Client: The target is CcmA, a bactofilin-family protein from Bacteroidota, possibly just one domain of it: MFTKSTKEIKNDLNQLQINTVIAGGISIAGDIKGETAIRIDGNVEGNVDMKKGIVIGDKSIIKGSLNSDAIIVFGKLIGNLKCKTLQIKNTGIIEGDIIADSLEVEMGGMYNGTLKMDTATKKSEEKKTN

The starting nanobody is: EVQLVESGGGLVQPGGSLRLSCAASGRSFSTLGMGWFRQAPGKGRELVASIRASDGKTYYPDSVEGRFTISRDNAKRMVYLQMNSLRAEDTAVYYCAAQRVSFETGTKMYWGQGTQVTVSS

Predicted starting complex, target first:
């Protein structure tokens, strides 16, 4: 592993090209679908399918499922999610099942449910996961 | 089962330093993520430092970065928080925390009882 290489991911929000923002104080009952990335600071009851990314703000509660290439959770998801990369930040809570290729959970971040990783085989080397 | 006991809190003047210690018991200490949270009166707990089990990567929020340093000693089953350049807003109860991640049941957090840090002239 690199003491340096991989992990200036502290600013992952700055690396996503957010095209749509749902402000705090907004509630949506319905589905959101698109090909770009979204940041949600309001609440949603429905499914969110945004190809390039989903960021759930720390005061946001989502009831439904999430599907995206990349998901970052500061707030709360009640439901299931599917993505390639998932980060659960220190305030993030997921209640439901996760399907992801990779997962990072910051201290304090929580998920209650099962985790399934589509690809566990890697050619570099196998290390025990947390 | 993991049990955590903090020590090292106390009264300190602004600008001063304090080192908190956390002794852990139970199996598999080396596989646990470790961290420190604090809670000021009337506020929720906030993370102030963490250190990941798999690679030792640390995290600090902006409010303490550059002033606080977390470290761990797996042989002694200890976690430390060095706090420098302390300010009045650092006054809080500080909690040691451990985190276990399970593919089958999710995450589990373990908490100590807390140690008071008061920064006052």
């Amino acid at each position: 592993m690199f003491t340096k290489s991989t992990k200036e991911i502290k600013n992952d929000l700055n690396q996503l090209q957010i095209n749509t923002v749902i402000a705090g104080g907004i509630s949506i009952a319905g589905d959101i679908k698109g090909e770009t990335a979204i940041r949600i600071d309001g609440n949603v009851e429905g499914n969110v399918d945004m190809k390039k990314g989903i960021v759930i703000g720390d005061k946001s509660i989502i009831k439904g499922s999430l599907n995206s290439d990349a998901i970052i959770v500061f707030g709360k998801l009640i439901g299931n999610l599917k993505c390639k990369t998932l980060q659960i930040k220190n305030t993030g809570i997921i209640e439901g099942d996760i399907i992801a290729d990779s997962l990072e959970v910051e201290m304090g971040g929580m998920y209650n449910g099962t985790l399934k990783m589509d690809t566990a085989t890697k050619k570099s080397e196998e290390k025990k996961t947390n | 089962e993991v049990q955590l006991v903090e020590s090292g809190g106390g009264l300190v003047q602004p600008g001063g330093s304090l080192r908190l210690s956390c002794a852990a018991s139970g199996r598999s200490f080396s596989t646990l993520g470790m961290g420190w949270f604090r809670q000021a009166p009337g506020k929720g707990r906030e993370l102030v430092a963490s250190i990941r089990a798999s690679d030792g990567k640390t995290y600090y929020p902006d409010s303490v970065e550059g002033r606080f340093t977390i470290s761990r000693d797996n042989a002694k089953r200890m976690v430390y928080l060095q706090m420098n350049s302390l300010r009045a807003e650092d006054t809080a109860v500080y909690y040691c925390a451990a985190q276990r991640v399970s593919f089958e049941t999710g995450t589990k957090m373990y908490w100590g009882q807390g140690t008071q840090v008061t920064v006052s002239s």

Consultant: The structures and binding outcomes here are all computed, and none has been measured.

Client: What does M109Y do, in the nanobody's CDR3, numbering sequentially along the chain?

Consultant: The methionine rests against the target's loop residues M107 and G108. With tyrosine, predicted affinity rises, and this variant becomes the working design. The ring keeps that packing, and the residue adds hydrogen bonds to the backbone of target G108 and G109, while the pose shifts and binder Q99 loses its bond to G108. Tyrosine probably suits this glycine-rich loop because it offers both a flat surface and a hydroxyl.

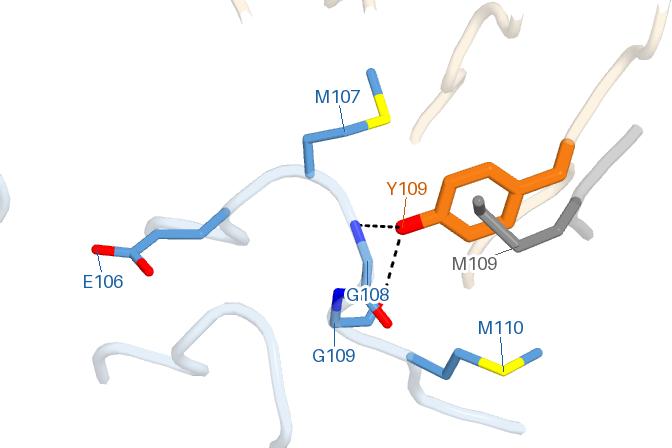
Binder M109Y beside target residues E106 to M110, with the old side chain in gray, the new one in orange and the target in blue. In every panel, a dashed line is a polar contact in that particular model; the description keeps to bonds found in a majority of the models.

Client: And G106L, also in CDR3?

Consultant: The glycine makes a backbone-to-backbone hydrogen bond with target G113. Leucine ranks far worse, with no reliable binding pose. The two backbones may lie too close to admit a side chain.

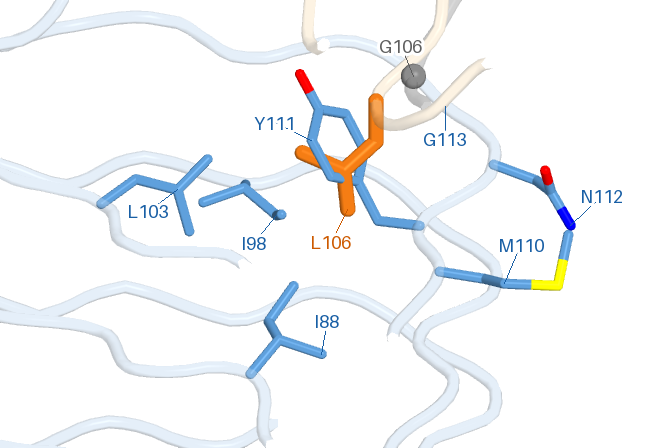
G106L, overlaid on the earlier pose, near target M110, Y111, N112 and G113.

Client: What about G35V with F103L?

Consultant: Binder G35, in CDR1, only grazes target M107. Binder F103, in CDR3, lies against target L115 and bonds with it backbone to backbone. Predicted affinity falls sharply, and the complex cannot be modelled with confidence. Valine might crowd M107, or leucine might replace the ring poorly, but the two effects cannot be separated.

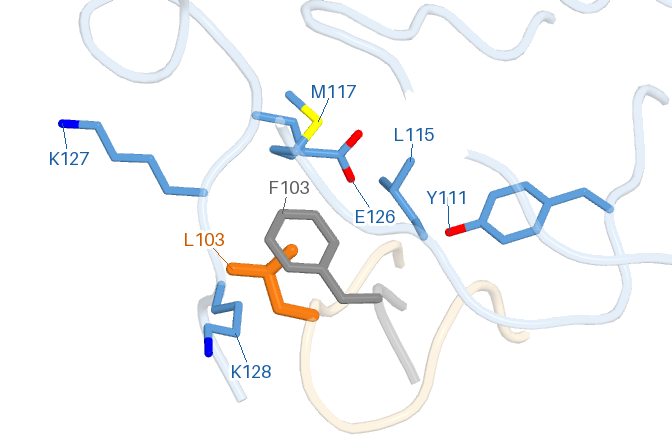
F103L, overlaid on the earlier pose, near target Y111, L115 and M117.

Client: Suppose F103Q is paired with G106E?

Consultant: These binder positions hold the backbone bonds to target L115 and G113, respectively. The pair is expected to hurt badly, and no convincing pose emerges. Losing the glycine could be enough, given the leucine result, so this says little about glutamine.

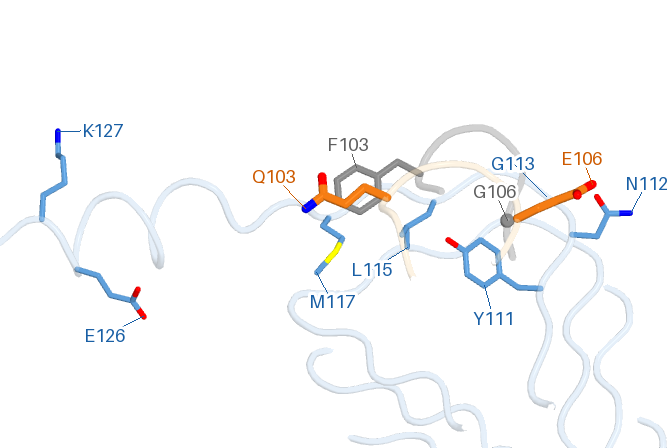
F103Q and G106E with target Y111, N112, G113, L115 and M117.

Client: How do Q99W and F103Y fare together?

Consultant: In the working design, CDR3's Q99 bonds to the backbone of target E106 and touches M107, while binder F103 sits on target L115. The variant ranks much lower and has no dependable pose. Tryptophan may be too bulky to take over the glutamine's role, though the tyrosine could also contribute.

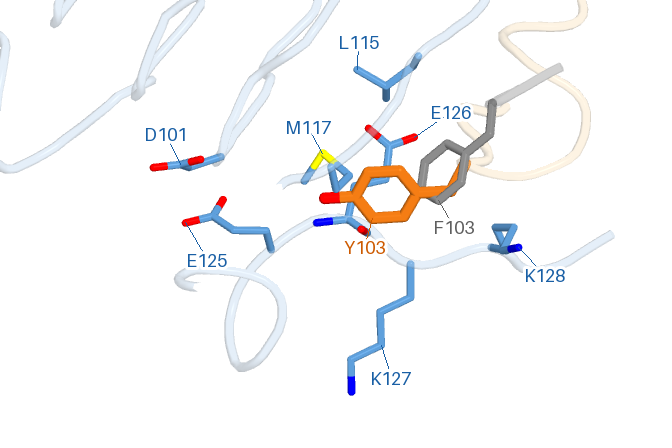
F103Y, overlaid on the earlier pose, near target L115, M117 and E125 to K128.

Client: What happens with G106I and Y109Q?

Consultant: Binder G106 pairs with target G113, and binder Y109 covers target M107 and G108 while bonding to the backbone of G108 and G109. Predicted affinity decreases greatly, leaving the pose uncertain. Adding a branched side chain and removing the ring are both plausible causes.

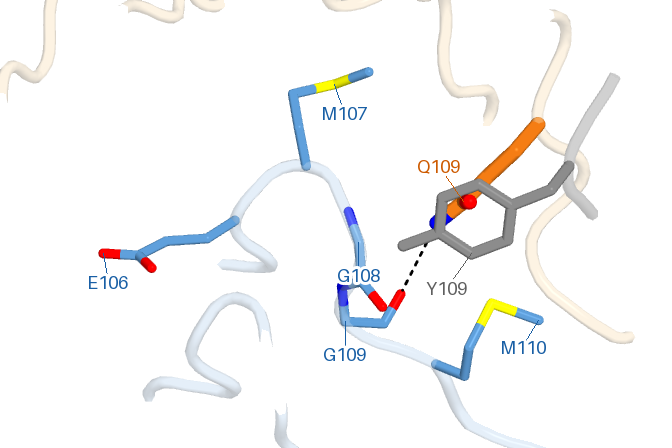
Y109Q beside target residues E106 to M110.

Client: Over in CDR2, what does S50L do?

Consultant: The serine packs against target M107. Leucine ranks far lower, with no trustworthy placement of the nanobody. A greasy side chain might seem a natural partner for methionine, but the small serine probably leaves room that M107 needs.

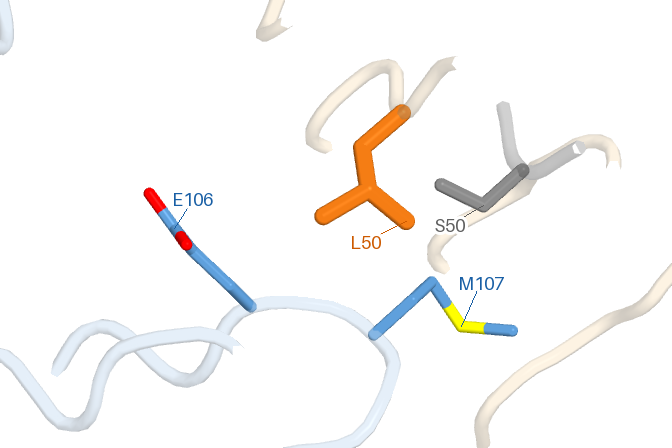
S50L with target E106 and M107.

Client: And R52K together with F103R?

Consultant: CDR2's R52 forms a salt bridge with target E104, and binder F103 has its packing and backbone bond at target L115. Predicted affinity increases greatly, so both mutations enter the working design, alongside M109Y.

The lysine keeps the salt bridge and also packs against E104. The arginine keeps both interactions with L115 and reaches target M117. Its long hydrocarbon stem can plausibly lie on these nonpolar residues while the charged tip stays in water. Neither mutation appears alone, so the credit belongs to the pair.

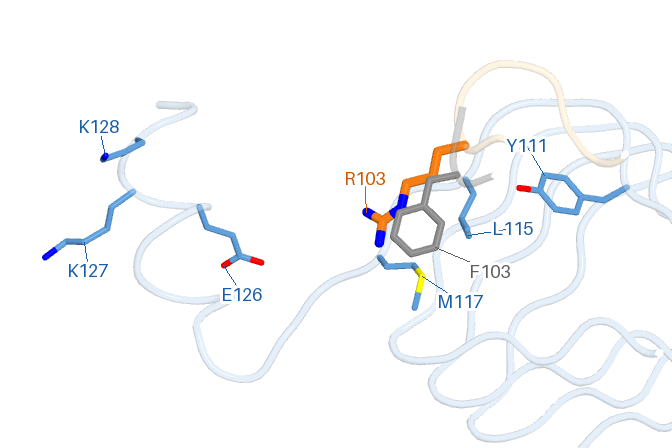
F103R near target Y111, L115, M117 and E126 to K128.

Client: What does G106N do on that background?

Consultant: The glycine still pairs with the backbone of target G113. Asparagine is expected to hurt considerably. It touches target N112 and bonds to the G113 backbone, and binder T105 gains a backbone bond to target Y111. However, binder V101 comes off Y111, and binder R103 loses its backbone bond with target L115. Accommodating the side chain seems to disturb the rest of CDR3.

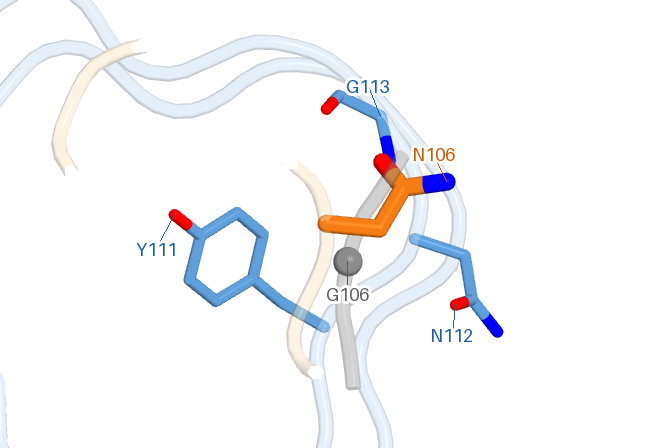
G106N with target Y111, N112 and G113.

Client: How about R103W with T105S?

Consultant: Binder R103 lies on target L115 and M117, while T105, also in CDR3, only brushes target Y111, N112 and G113. This variant ranks much worse. The pose shifts, with tryptophan keeping the arginine's contacts and adding target K116 and T129, and serine remaining as peripheral as threonine. The contacts do not explain the loss, and neither mutation can be singled out.

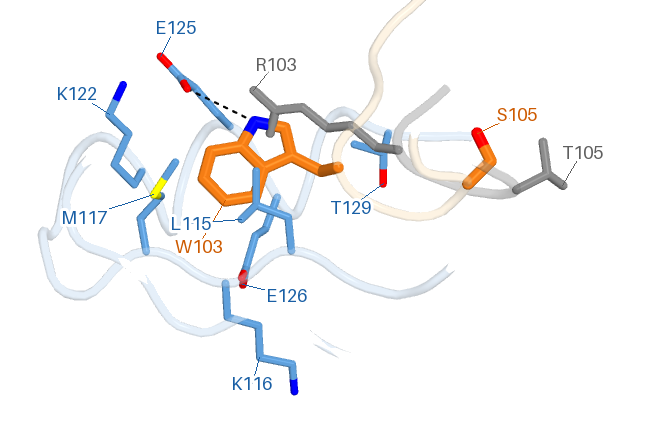
R103W and T105S with target L115, K116, M117 and T129.

Client: What is the prediction for T107H?

Consultant: This CDR3 threonine packs against target M110 and Y111 and hydrogen-bonds to the Y111 backbone, including through its own backbone. With histidine, predicted affinity falls steeply. The ring touches target V105 and Y111 in a shifted pose, but the threonine's bonds are gone. So are those from binder Q99, S102 and R103 to target E106, Y111 and L115, respectively. A compact, hydroxyl-bearing residue probably keeps CDR3 aligned along the target's strand.

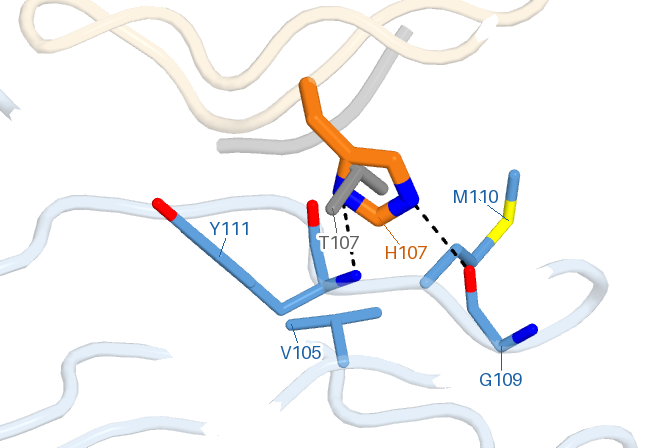
T107H, with the old binder overlaid on the new pose, near target V105, G109, M110 and Y111.

Client: And R103K?

Consultant: The arginine contacts target L115 and M117. Predicted affinity is essentially unchanged with lysine, and the working design keeps arginine. Lysine retains the packing and backbone bond at L115 but no longer reaches M117. That suggests the M117 contact is dispensable, and that either long, positive side chain serves.

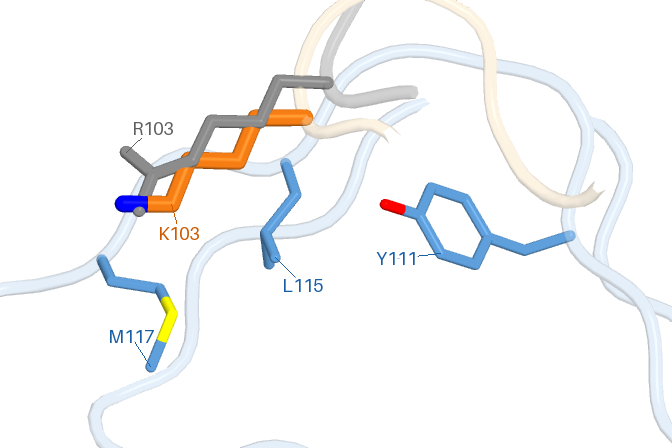
R103K with target Y111, L115 and M117.

Client: What about G106A?

Consultant: It adds just a methyl group to the binder residue paired with target G113. The variant ranks far lower. The pose moves, the G113 bond is lost, and alanine only skims target Y111, N112 and G113. Binder R103 also stops packing on target L115. Since small, large, polar and greasy replacements all fare poorly, the position probably needs glycine's lack of a side chain or its unusual backbone freedom.

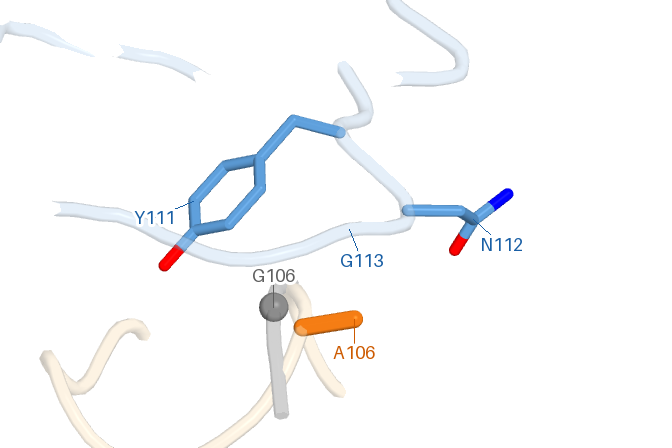
G106A beside target Y111, N112 and G113.

Client: What does S50L do now that the binder carries K52 and R103?

Consultant: The serine still sits against target M107. Predicted affinity again decreases sharply, without a credible pose. The same result on both backgrounds supports the idea that space beside M107 is limited.

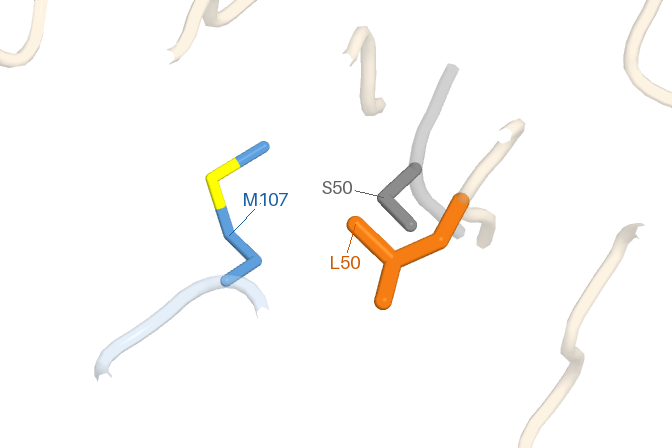
S50L next to target M107.

Client: And R103K combined with Y109W?

Consultant: Binder R103 rests on target L115 and M117. Binder Y109 now spans target M107 through M110 and bonds to the backbone of G108 and G109. The combination is expected to hurt severely, and no pose is well supported. Because R103K alone makes little difference, tryptophan is the likely cause. It is larger than tyrosine and lacks the hydroxyl, so it may fit this loop poorly.

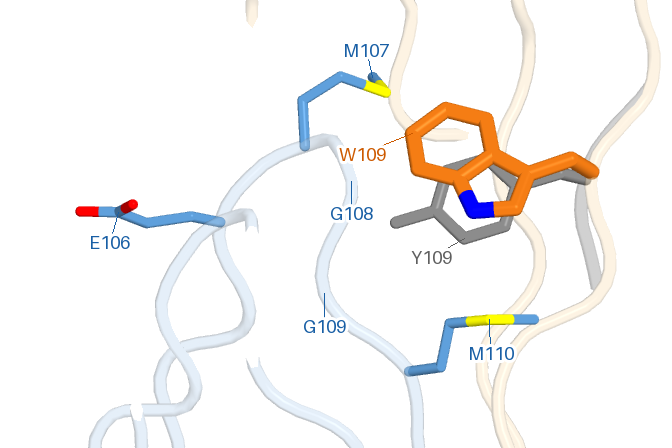
Y109W, overlaid on the earlier pose, beside target residues E106 to M110.

Client: Which design comes out best overall?

Consultant: The one carrying R52K, F103R and M109Y. It ranks far better than the start, although its predicted interface is only moderately confident.

Its sequence is: EVQLVESGGGLVQPGGSLRLSCAASGRSFSTLGMGWFRQAPGKGRELVASIKASDGKTYYPDSVEGRFTISRDNAKRMVYLQMNSLRAEDTAVYYCAAQRVSRETGTKYYWGQGTQVTVSS

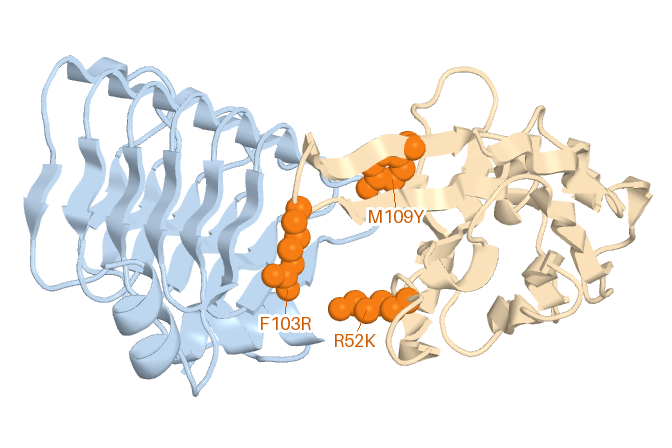
The whole final complex, with the target in pale blue, the binder in pale orange and the side chains that differ from the start as orange spheres.

Client: So what does this target want from a binder?

Consultant: The predictions favor a CDR3 that follows the target's backbone closely, with binder S102 and T107 bonding to target Y111, binder G106 to target G113, and binder R103 to target L115. That argues for glycine at 106, threonine at 107, and arginine or lysine at 103, with binder V101 packing on target Y111.

Target M107 is the other focus, surrounded by the binder's framework residues F37 and L47, along with S50, Q99 and Y109. Here the predictions favor small serine at 50 and tyrosine at 109, which can both pack on the loop and bond to its backbone. A positive residue at binder position 52, lysine in the best design, complements target E104.

They disfavor any of the tested side chains at binder position 106, leucine at 50, histidine at 107 and probably tryptophan at 109. Extra bulk is no guarantee of better predicted binding, especially when it costs backbone hydrogen bonds.